Side-chain swaps in a minibinder for 2-C-methyl-D-erythritol 2,4-cyclodiphosphate synthase

The target is 2-C-methyl-D-erythritol 2,4-cyclodiphosphate synthase from Kosmotoga olearia.

Target sequence: MYRVGIGFDAHPLEANKKGLYLGGVKVSEEYSSIGHSDGDALIHAIVDAILGATNAGNIGIWFPENEENRGRRSTEFLEIIRKKILAGKYEILNIDSVIIIDKVRMNPHIENIRLKLARILGISKGNINVKPKSGNTLYGNSVSVYAVCMLKKVGT

Starting binder: HDTERERRRRLRRELEREFEEFRASLQPMAEEANARGGEGAERAILRIYRIAKAEVASHARQMLRIN

The predicted pose of the binder on its target:
Amino acid sequence: MYRVGIGFDAHPLEANKKGLYLGGVKVSEEYSSIGHSDGDALIHAIVDAILGATNAGNIGIWFPENEENRGRRSTEFLEIIRKKILAGKYEILNIDSVIIIDKVRMNPHIENIRLKLARILGISKGNINVKPKSGNTLYGNSVSVYAVCMLKKVGT
Amino acid sequence: HDTERERRRRLRRELEREFEEFRASLQPMAEEANARGGEGAERAILRIYRIAKAEVASHARQMLRIN
């Protein structure tokens, strides 16, 4: 049994020194995401895709914007999803993603992002793709991420 | 120019509605593919995955263009 899911997330950016994280990797010292958690739109989109593929609700149900989740690292959210939804139930066959961002050169960070996500999810780096795209200045103060995943149920 | 802003808002809402309809269709599509069994299910799921990736790319491009 196979499953397919699509996820999406977007955050405004703010010029500051808090750092911008995508896939658990700091990709900028000059900008940060505006959001309740650490604002990691790539992890959020991936979580959203997995939840959609497994009919397990949405990211807002799992990680509501409350004081308990304020400032939490999104890598923790992804680890929870791995442990509670994927482990012993689903194998990730592939993840593909598109990051739309103008403020940051993404190419130097892609391999580190793929490696970090692969470690958290316990899968081969070769099954995670991350494709940066320019927003042609239309996304000048934001980051948007789409993710698509393909899963296989364990034992099927 | 106010008419142009209204047109862009309508196009954006329509694109977002179409994208959400596609996302919602993935579960019935996967169920039909899985019902084929074996290699037939595998091939059908791979096609669905490629379609999903193409739809994401198309939607992202269209959203960029209306601004």

All structures and binding effects here are model predictions, and experiments might show something different.

1. The first mutant is Q27->V/A30->S, both in the binder's first helix. Q27 hydrogen-bonds to target R3 and to the backbone of target G52 and A53, while A30 only grazes target Y2. Predicted affinity is higher than for the starting binder, so this mutant becomes the incumbent, the design on which further swaps are made. V27 rests against target N55, and S30 lies against target R3 while hydrogen-bonding to the backbone of target V4. Binder F19 also gains contact with target G7 and F8. A small hydroxyl group plausibly suits a close approach to a strand's backbone, but either swap could be responsible.

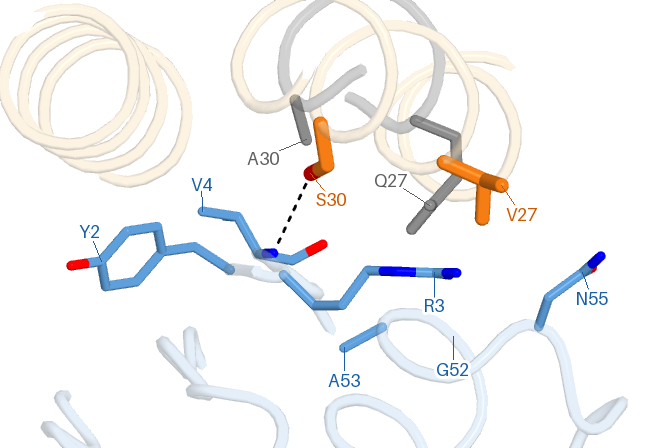
Q27->V/A30->S beside target Y2, R3, V4, G52, A53 and N55, with old side chains in gray, new ones in orange and target residues in blue. Each close-up shows one of several predicted models, with close polar atoms joined by dashes; the description keeps to bonds found in a majority of the models.

2. E16->L/I48->V changes one position in each helix. E16 has no lasting contact with the target, and I48 sits against target V4. The modelled interface improves slightly, and both swaps are carried forward. L16 now reaches target F8 and V48 keeps the contact with V4, although a salt bridge between binder K53 and target D96 is lost. Placing leucine beside an aromatic ring is a reasonable source of the gain, though neither swap is tested alone.

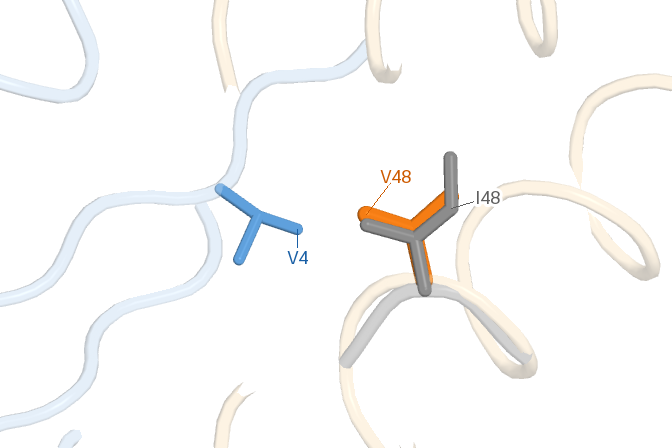
I48->V next to target V4.

3. In the second helix, A41->P/I45->V replaces two residues that touch target Y2, with I45 also touching target V4. The mutant ranks about level with the incumbent, which stays. Both new residues still meet Y2, and V45 exchanges V4 for target M150. Proline is often tolerated near the beginning of a helix, which may explain why it is accepted here.

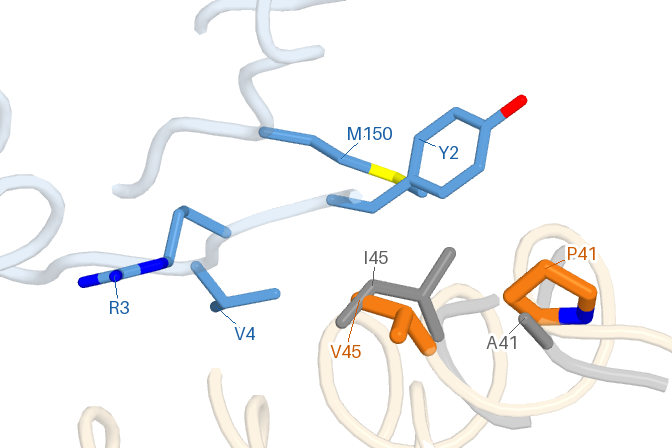
A41->P/I45->V with target Y2, R3, V4 and M150.

4. P28->D/N34->D puts two acidic residues in the first helix. P28 has no steady target partner, whereas N34 touches target M1 and Y2 and hydrogen-bonds to the Y2 backbone. Predicted affinity is essentially unchanged, and neither swap is kept. D34 preserves the backbone bond and adds a salt bridge to target R3, while D28 remains out of contact. An exposed charge pair may gain little over the same charges surrounded by water.

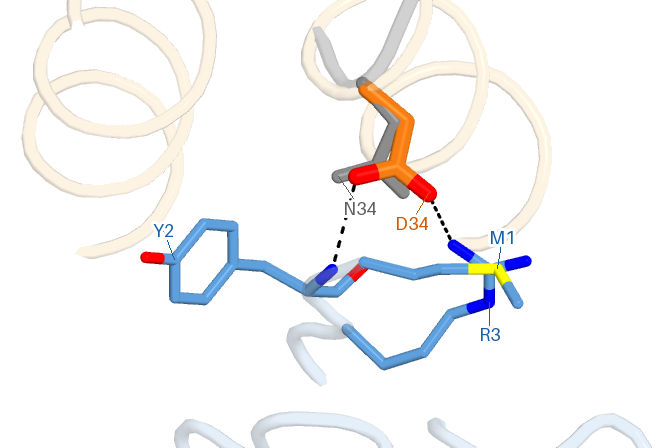
N34->D beside target M1, Y2 and R3.

5. F19->E/Y49->L replaces an aromatic residue in each helix. F19 lies against target I6, G7, F8 and Y146. Y49 covers target V4, N94, V148, C149 and M150, with a hydrogen bond to N94. This mutant scores about the same as the incumbent and is set aside. E19 retains only target I6, L49 retains only target V4, and binder R23 loses its salt bridge to target D48. Binder K53 gains one to target D96, but the contacts do not readily explain why so much loss costs so little.

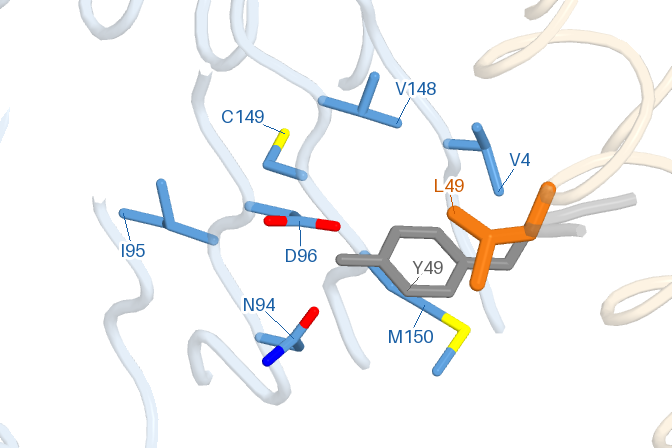
Y49->L among target V4, N94, D96, V148, C149 and M150.

6. A60->M is a single swap late in the second helix, where alanine touches only target Y146. The mutant ranks slightly better and becomes the incumbent. M60 keeps Y146 and extends to target I100 and K133, while binder Y49 and K53 gain a hydrogen bond and a salt bridge, respectively, with target D96. The long, flexible side chain probably covers nonpolar strand surface that a methyl group cannot reach.

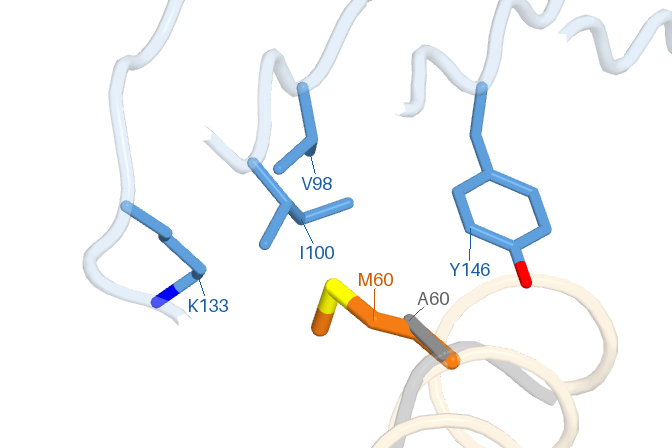
A60->M with target V98, I100, K133 and Y146.

7. H59->F/L64->M alters the same end of that helix. H59 touches and hydrogen-bonds to target Y146, and L64 touches target G135. The ranking hardly moves, so the incumbent remains. F59 meets target F8 instead, and M64 reaches target I100 and Y139. Binder L16 loses its own contact with F8, suggesting that the packing is mostly redistributed.

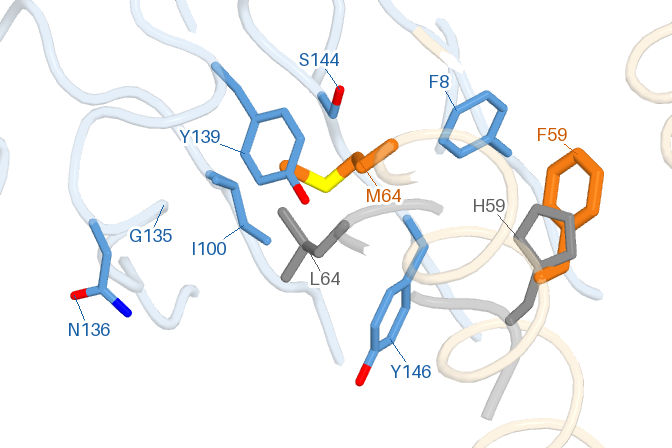
H59->F/L64->M near target F8, I100, G135, Y139 and Y146.

8. F19->V/Y49->T returns to the aromatic pair. F19 contacts target I6, G7, F8 and Y146, while Y49 lies over target V4 and V148 through M150 and hydrogen-bonds to target N94 and D96. Predicted affinity is lower, and the swaps are dropped. V19 only brushes target I6, and T49 scarcely reaches target V4 and M150. Since glutamate and leucine are tolerated in mutant 5, losing the rings is not a sufficient explanation. Valine and threonine are shorter and branch at the beta carbon, which may cost both reach and helix stability.

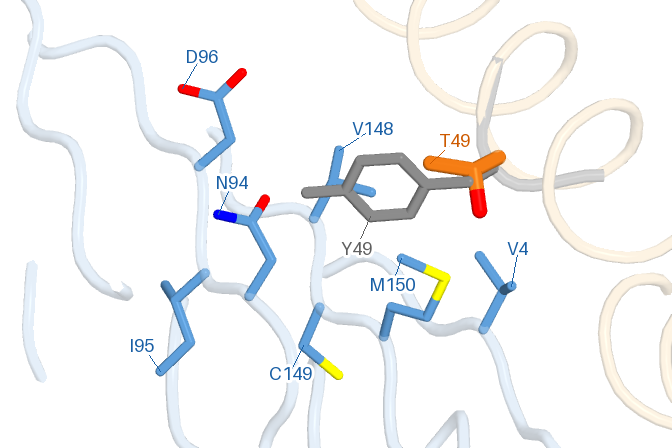
Y49->T facing target V4, N94, D96, V148, C149 and M150.

9. L64->Y puts an aromatic ring near the binder's C terminus, where leucine touches G135 in a target loop. The modelled interface neither improves nor deteriorates appreciably, and leucine stays. Y64 hydrogen-bonds to target N136 and rests against target L138 and Y139. Contacts at this edge may be too exposed to add much.

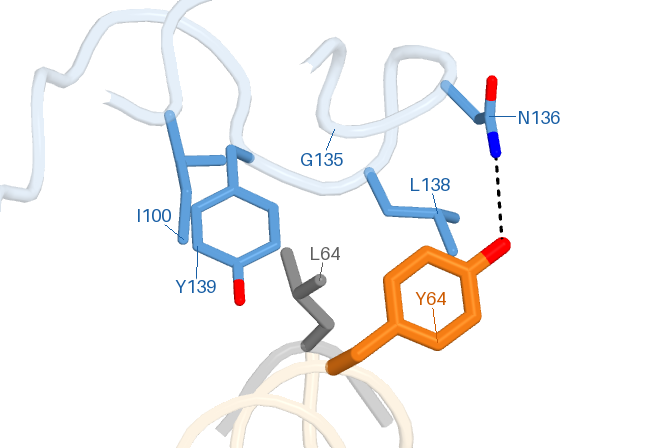
L64->Y beside target G135, N136, L138 and Y139.

10. L16->N/R23->Q introduces two amides into the first helix. L16 touches target F8. R23 lies against target I6 and D48, forms a salt bridge with D48, and hydrogen-bonds to the target backbone at I6, D48 and G57. The mutant scores below the incumbent and is not kept. N16 hardly meets F8, and Q23 still bonds to I6 and D48 but lacks the salt bridge and the bond to G57. Both the missing charge and the reduced nonpolar contact may contribute, although mutant 5 loses similar contacts without a clear penalty.

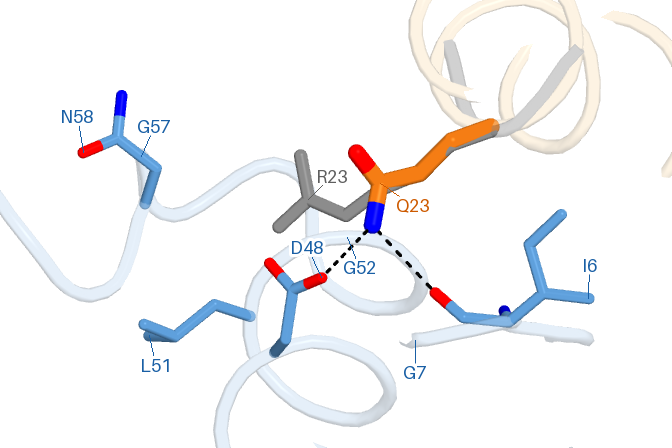
R23->Q with target I6, G7, D48, G57 and N58.

11. R23->W/P28->D replaces the same arginine, with its bonds to target I6, D48 and G57, along with a proline that makes no regular target contact. Predicted affinity is far lower, and the incumbent stands. W23 lies against target I6, G7 and F8 with none of arginine's polar bonds, while binder L16 and F19 both lose F8. D28 again has no partner and is tolerated in mutant 4, so tryptophan is the likelier cause. Its bulk may displace neighbouring binder side chains as well as leaving the acidic site unpaired.

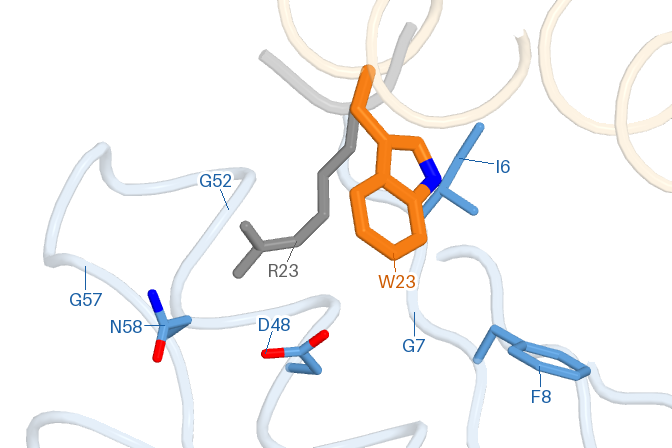
R23->W near target I6, G7, F8, D48 and G57.

12. In M60->I/L64->Y, the outgoing methionine touches target I100, K133 and Y146, and the leucine touches target G135. Mutant and incumbent rank about equally, so nothing is carried forward. I60 contacts target V98, I100 and Y146. Y64 bonds to the backbone of target S134 and lies along target G135, L138 and Y139. Because L64->Y is neutral alone, isoleucine seems an adequate nonpolar substitute at position 60.

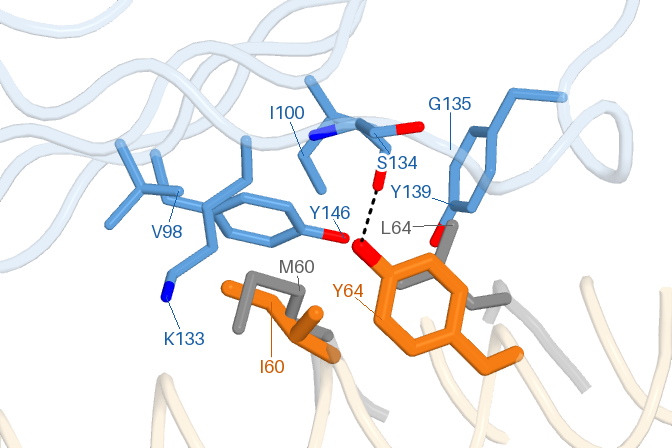
M60->I/L64->Y among target V98, I100, K133, S134, G135, Y139 and Y146.

13. Y49->Q/M60->A changes two residues in the second helix. Y49 spans target V4 and V148 through M150 and bonds to target N94 and D96, while M60 reaches target I100, K133 and Y146. There is little change in predicted affinity, and the incumbent is retained. Q49 keeps the N94 bond and the M150 contact, and A60 keeps only Y146. Glutamine may be long enough to do part of tyrosine's job, and the result fits methionine's advantage being small.

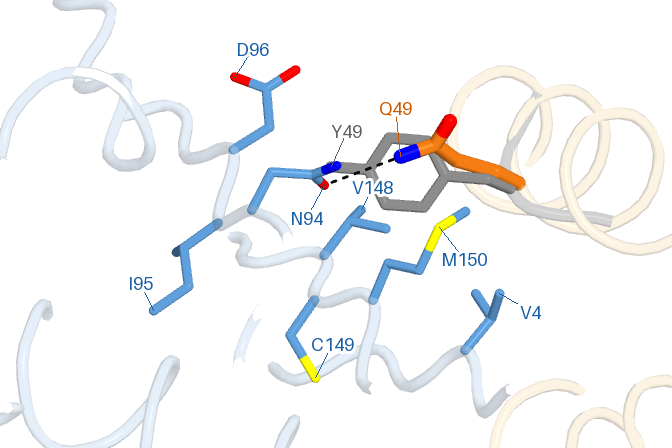
Y49->Q beside target V4, N94, D96, V148 and M150.

14. N34->I/M60->I places an isoleucine in each helix. N34 touches target M1 and Y2 and bonds to the Y2 backbone, and M60 contacts target I100, K133 and Y146. The modelled interface deteriorates, so both swaps are discarded. I60 keeps all of methionine's partners and adds target V98. I34 touches Y2 without the hydrogen bond, and binder S30 loses its bond to the backbone of target V4. Given mutant 12, suspicion falls on position 34, where a nonpolar side chain cannot bond to the strand.

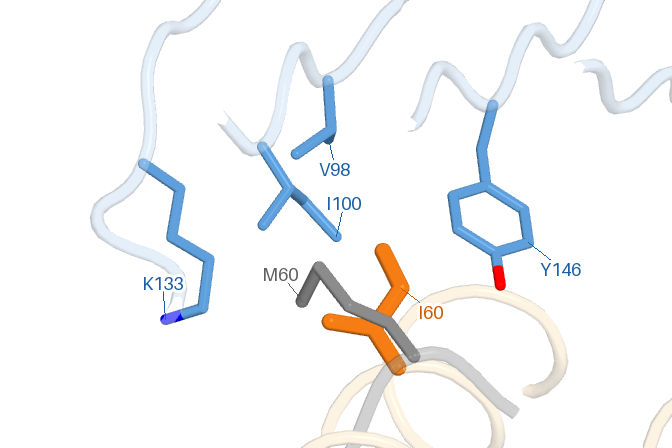
M60->I with target V98, I100, K133 and Y146.

15. Next comes S30->I/L46->V. S30, in the first helix, touches target R3 and bonds to the backbone of target V4, and L46, in the second, touches target M150. This mutant ranks far worse and is dropped. I30 contacts R3 and V4 without a hydrogen bond, V46 has no stable target contact, and binder L26 loses target V4 and G5. A bulkier residue at 30 may push the helix off the strand, but its effect cannot be separated from the shortening at 46.

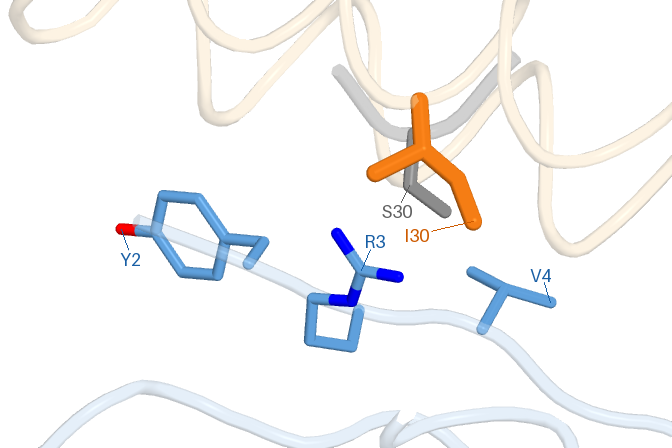
S30->I against target Y2, R3 and V4.

16. F19->H/N34->S changes two well-separated sites in the first helix. F19 contacts target I6, G7, F8 and Y146, while N34 touches target M1 and Y2 and bonds to the latter's backbone. The mutant scores roughly alongside the incumbent and does not replace it. H19 keeps all of phenylalanine's partners except Y146, and S34 keeps M1 and the backbone bond. Serine, aspartate and asparagine all make that bond, suggesting that it matters more than the exact residue at 34.

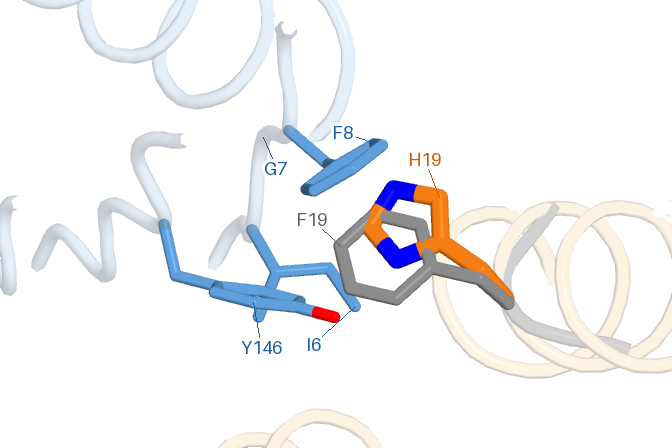
F19->H beside target I6, G7, F8 and Y146.

17. L64->Q exchanges the leucine touching target G135 for a polar residue. Predicted affinity stays about the same, and the swap is not adopted. Q64 hydrogen-bonds to the backbone of target S134. With leucine, methionine, tyrosine and glutamine all appearing in similarly ranked designs, this position seems permissive.

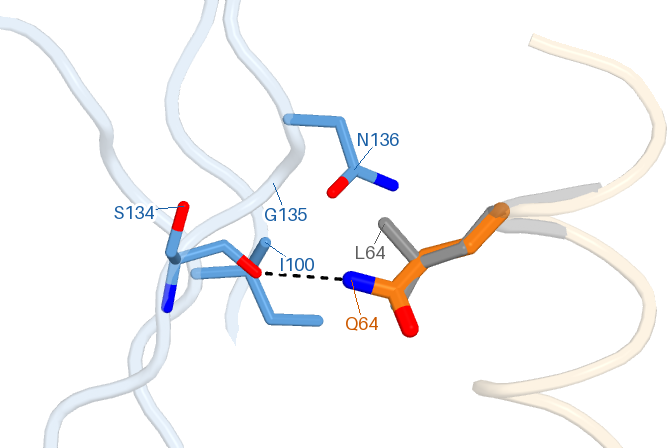
L64->Q near target I100, S134, G135 and N136.

18. L16->I/M60->P replaces the leucine against target F8 and the methionine against target I100, K133 and Y146. The mutant ranks worse, leaving the incumbent in place. I16 has no persistent target contact, and P60 keeps I100 and Y146 but loses K133. Binder Y49 also loses its bond to target D96. Proline this far into a helix breaks backbone hydrogen bonding and may distort it, though the lost F8 contact could contribute too.

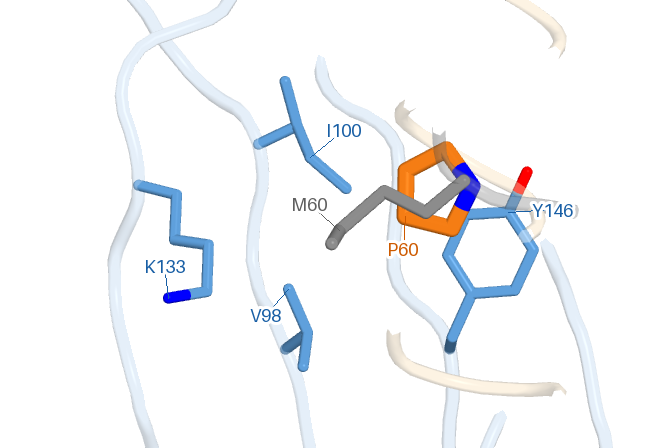
M60->P with target V98, I100, K133 and Y146.

The best design overall is mutant 6, which carries E16->L/Q27->V/A30->S/I48->V/A60->M. It ranks far better than the starting binder, and its interface is predicted with confidence.

Final binder: HDTERERRRRLRRELLREFEEFRASLVPMSEEANARGGEGAERAILRVYRIAKAEVASHMRQMLRIN

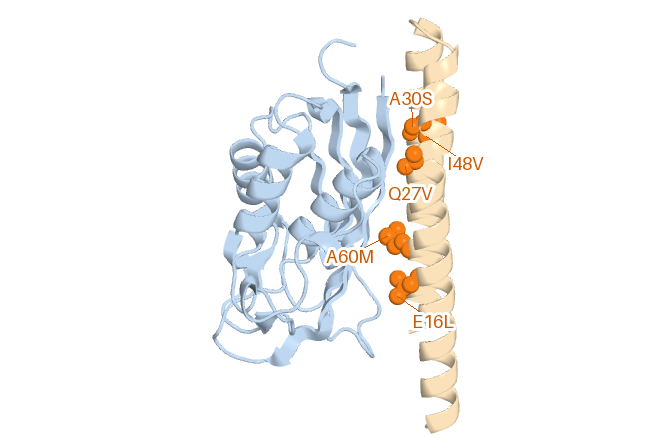
The final complex, with the target in pale blue, the binder in pale orange and the side chains that differ from the start as orange spheres.

For this target, the predictions favor two helices that lay nonpolar side chains across its strands, supported by a few well-placed polar residues. Binder L16, F19, F22 and L26 cover the target stretch from V4 to F8. From the second helix, I45, L46, V48, Y49 and V56 cover target Y2, V4, I6, Y146, V148 and M150, while binder K53 pairs with target D96. Methionine at 60 adds a small predicted benefit, probably by reaching target I100, and isoleucine appears able to substitute.

The favored polar residues lie in the first helix. They are arginine at 23, facing target D48 and the nearby backbone, serine at 30, bonding to the backbone of target V4, and a small polar residue at 34, bonding to the backbone of target Y2. The gain with S30 is seen together with valine at 27. Position 64 accepts varied chemistry, and positions 19 and 49 tolerate more change than their broad contacts suggest.

The choices to avoid all come from paired swaps, so individual blame is uncertain. Predicted affinity falls furthest with tryptophan at 23 and with isoleucine at 30 combined with valine at 46. It is also lower in designs with asparagine at 16 plus glutamine at 23, isoleucine at 34, short beta-branched residues at both 19 and 49, or isoleucine at 16 plus proline at 60.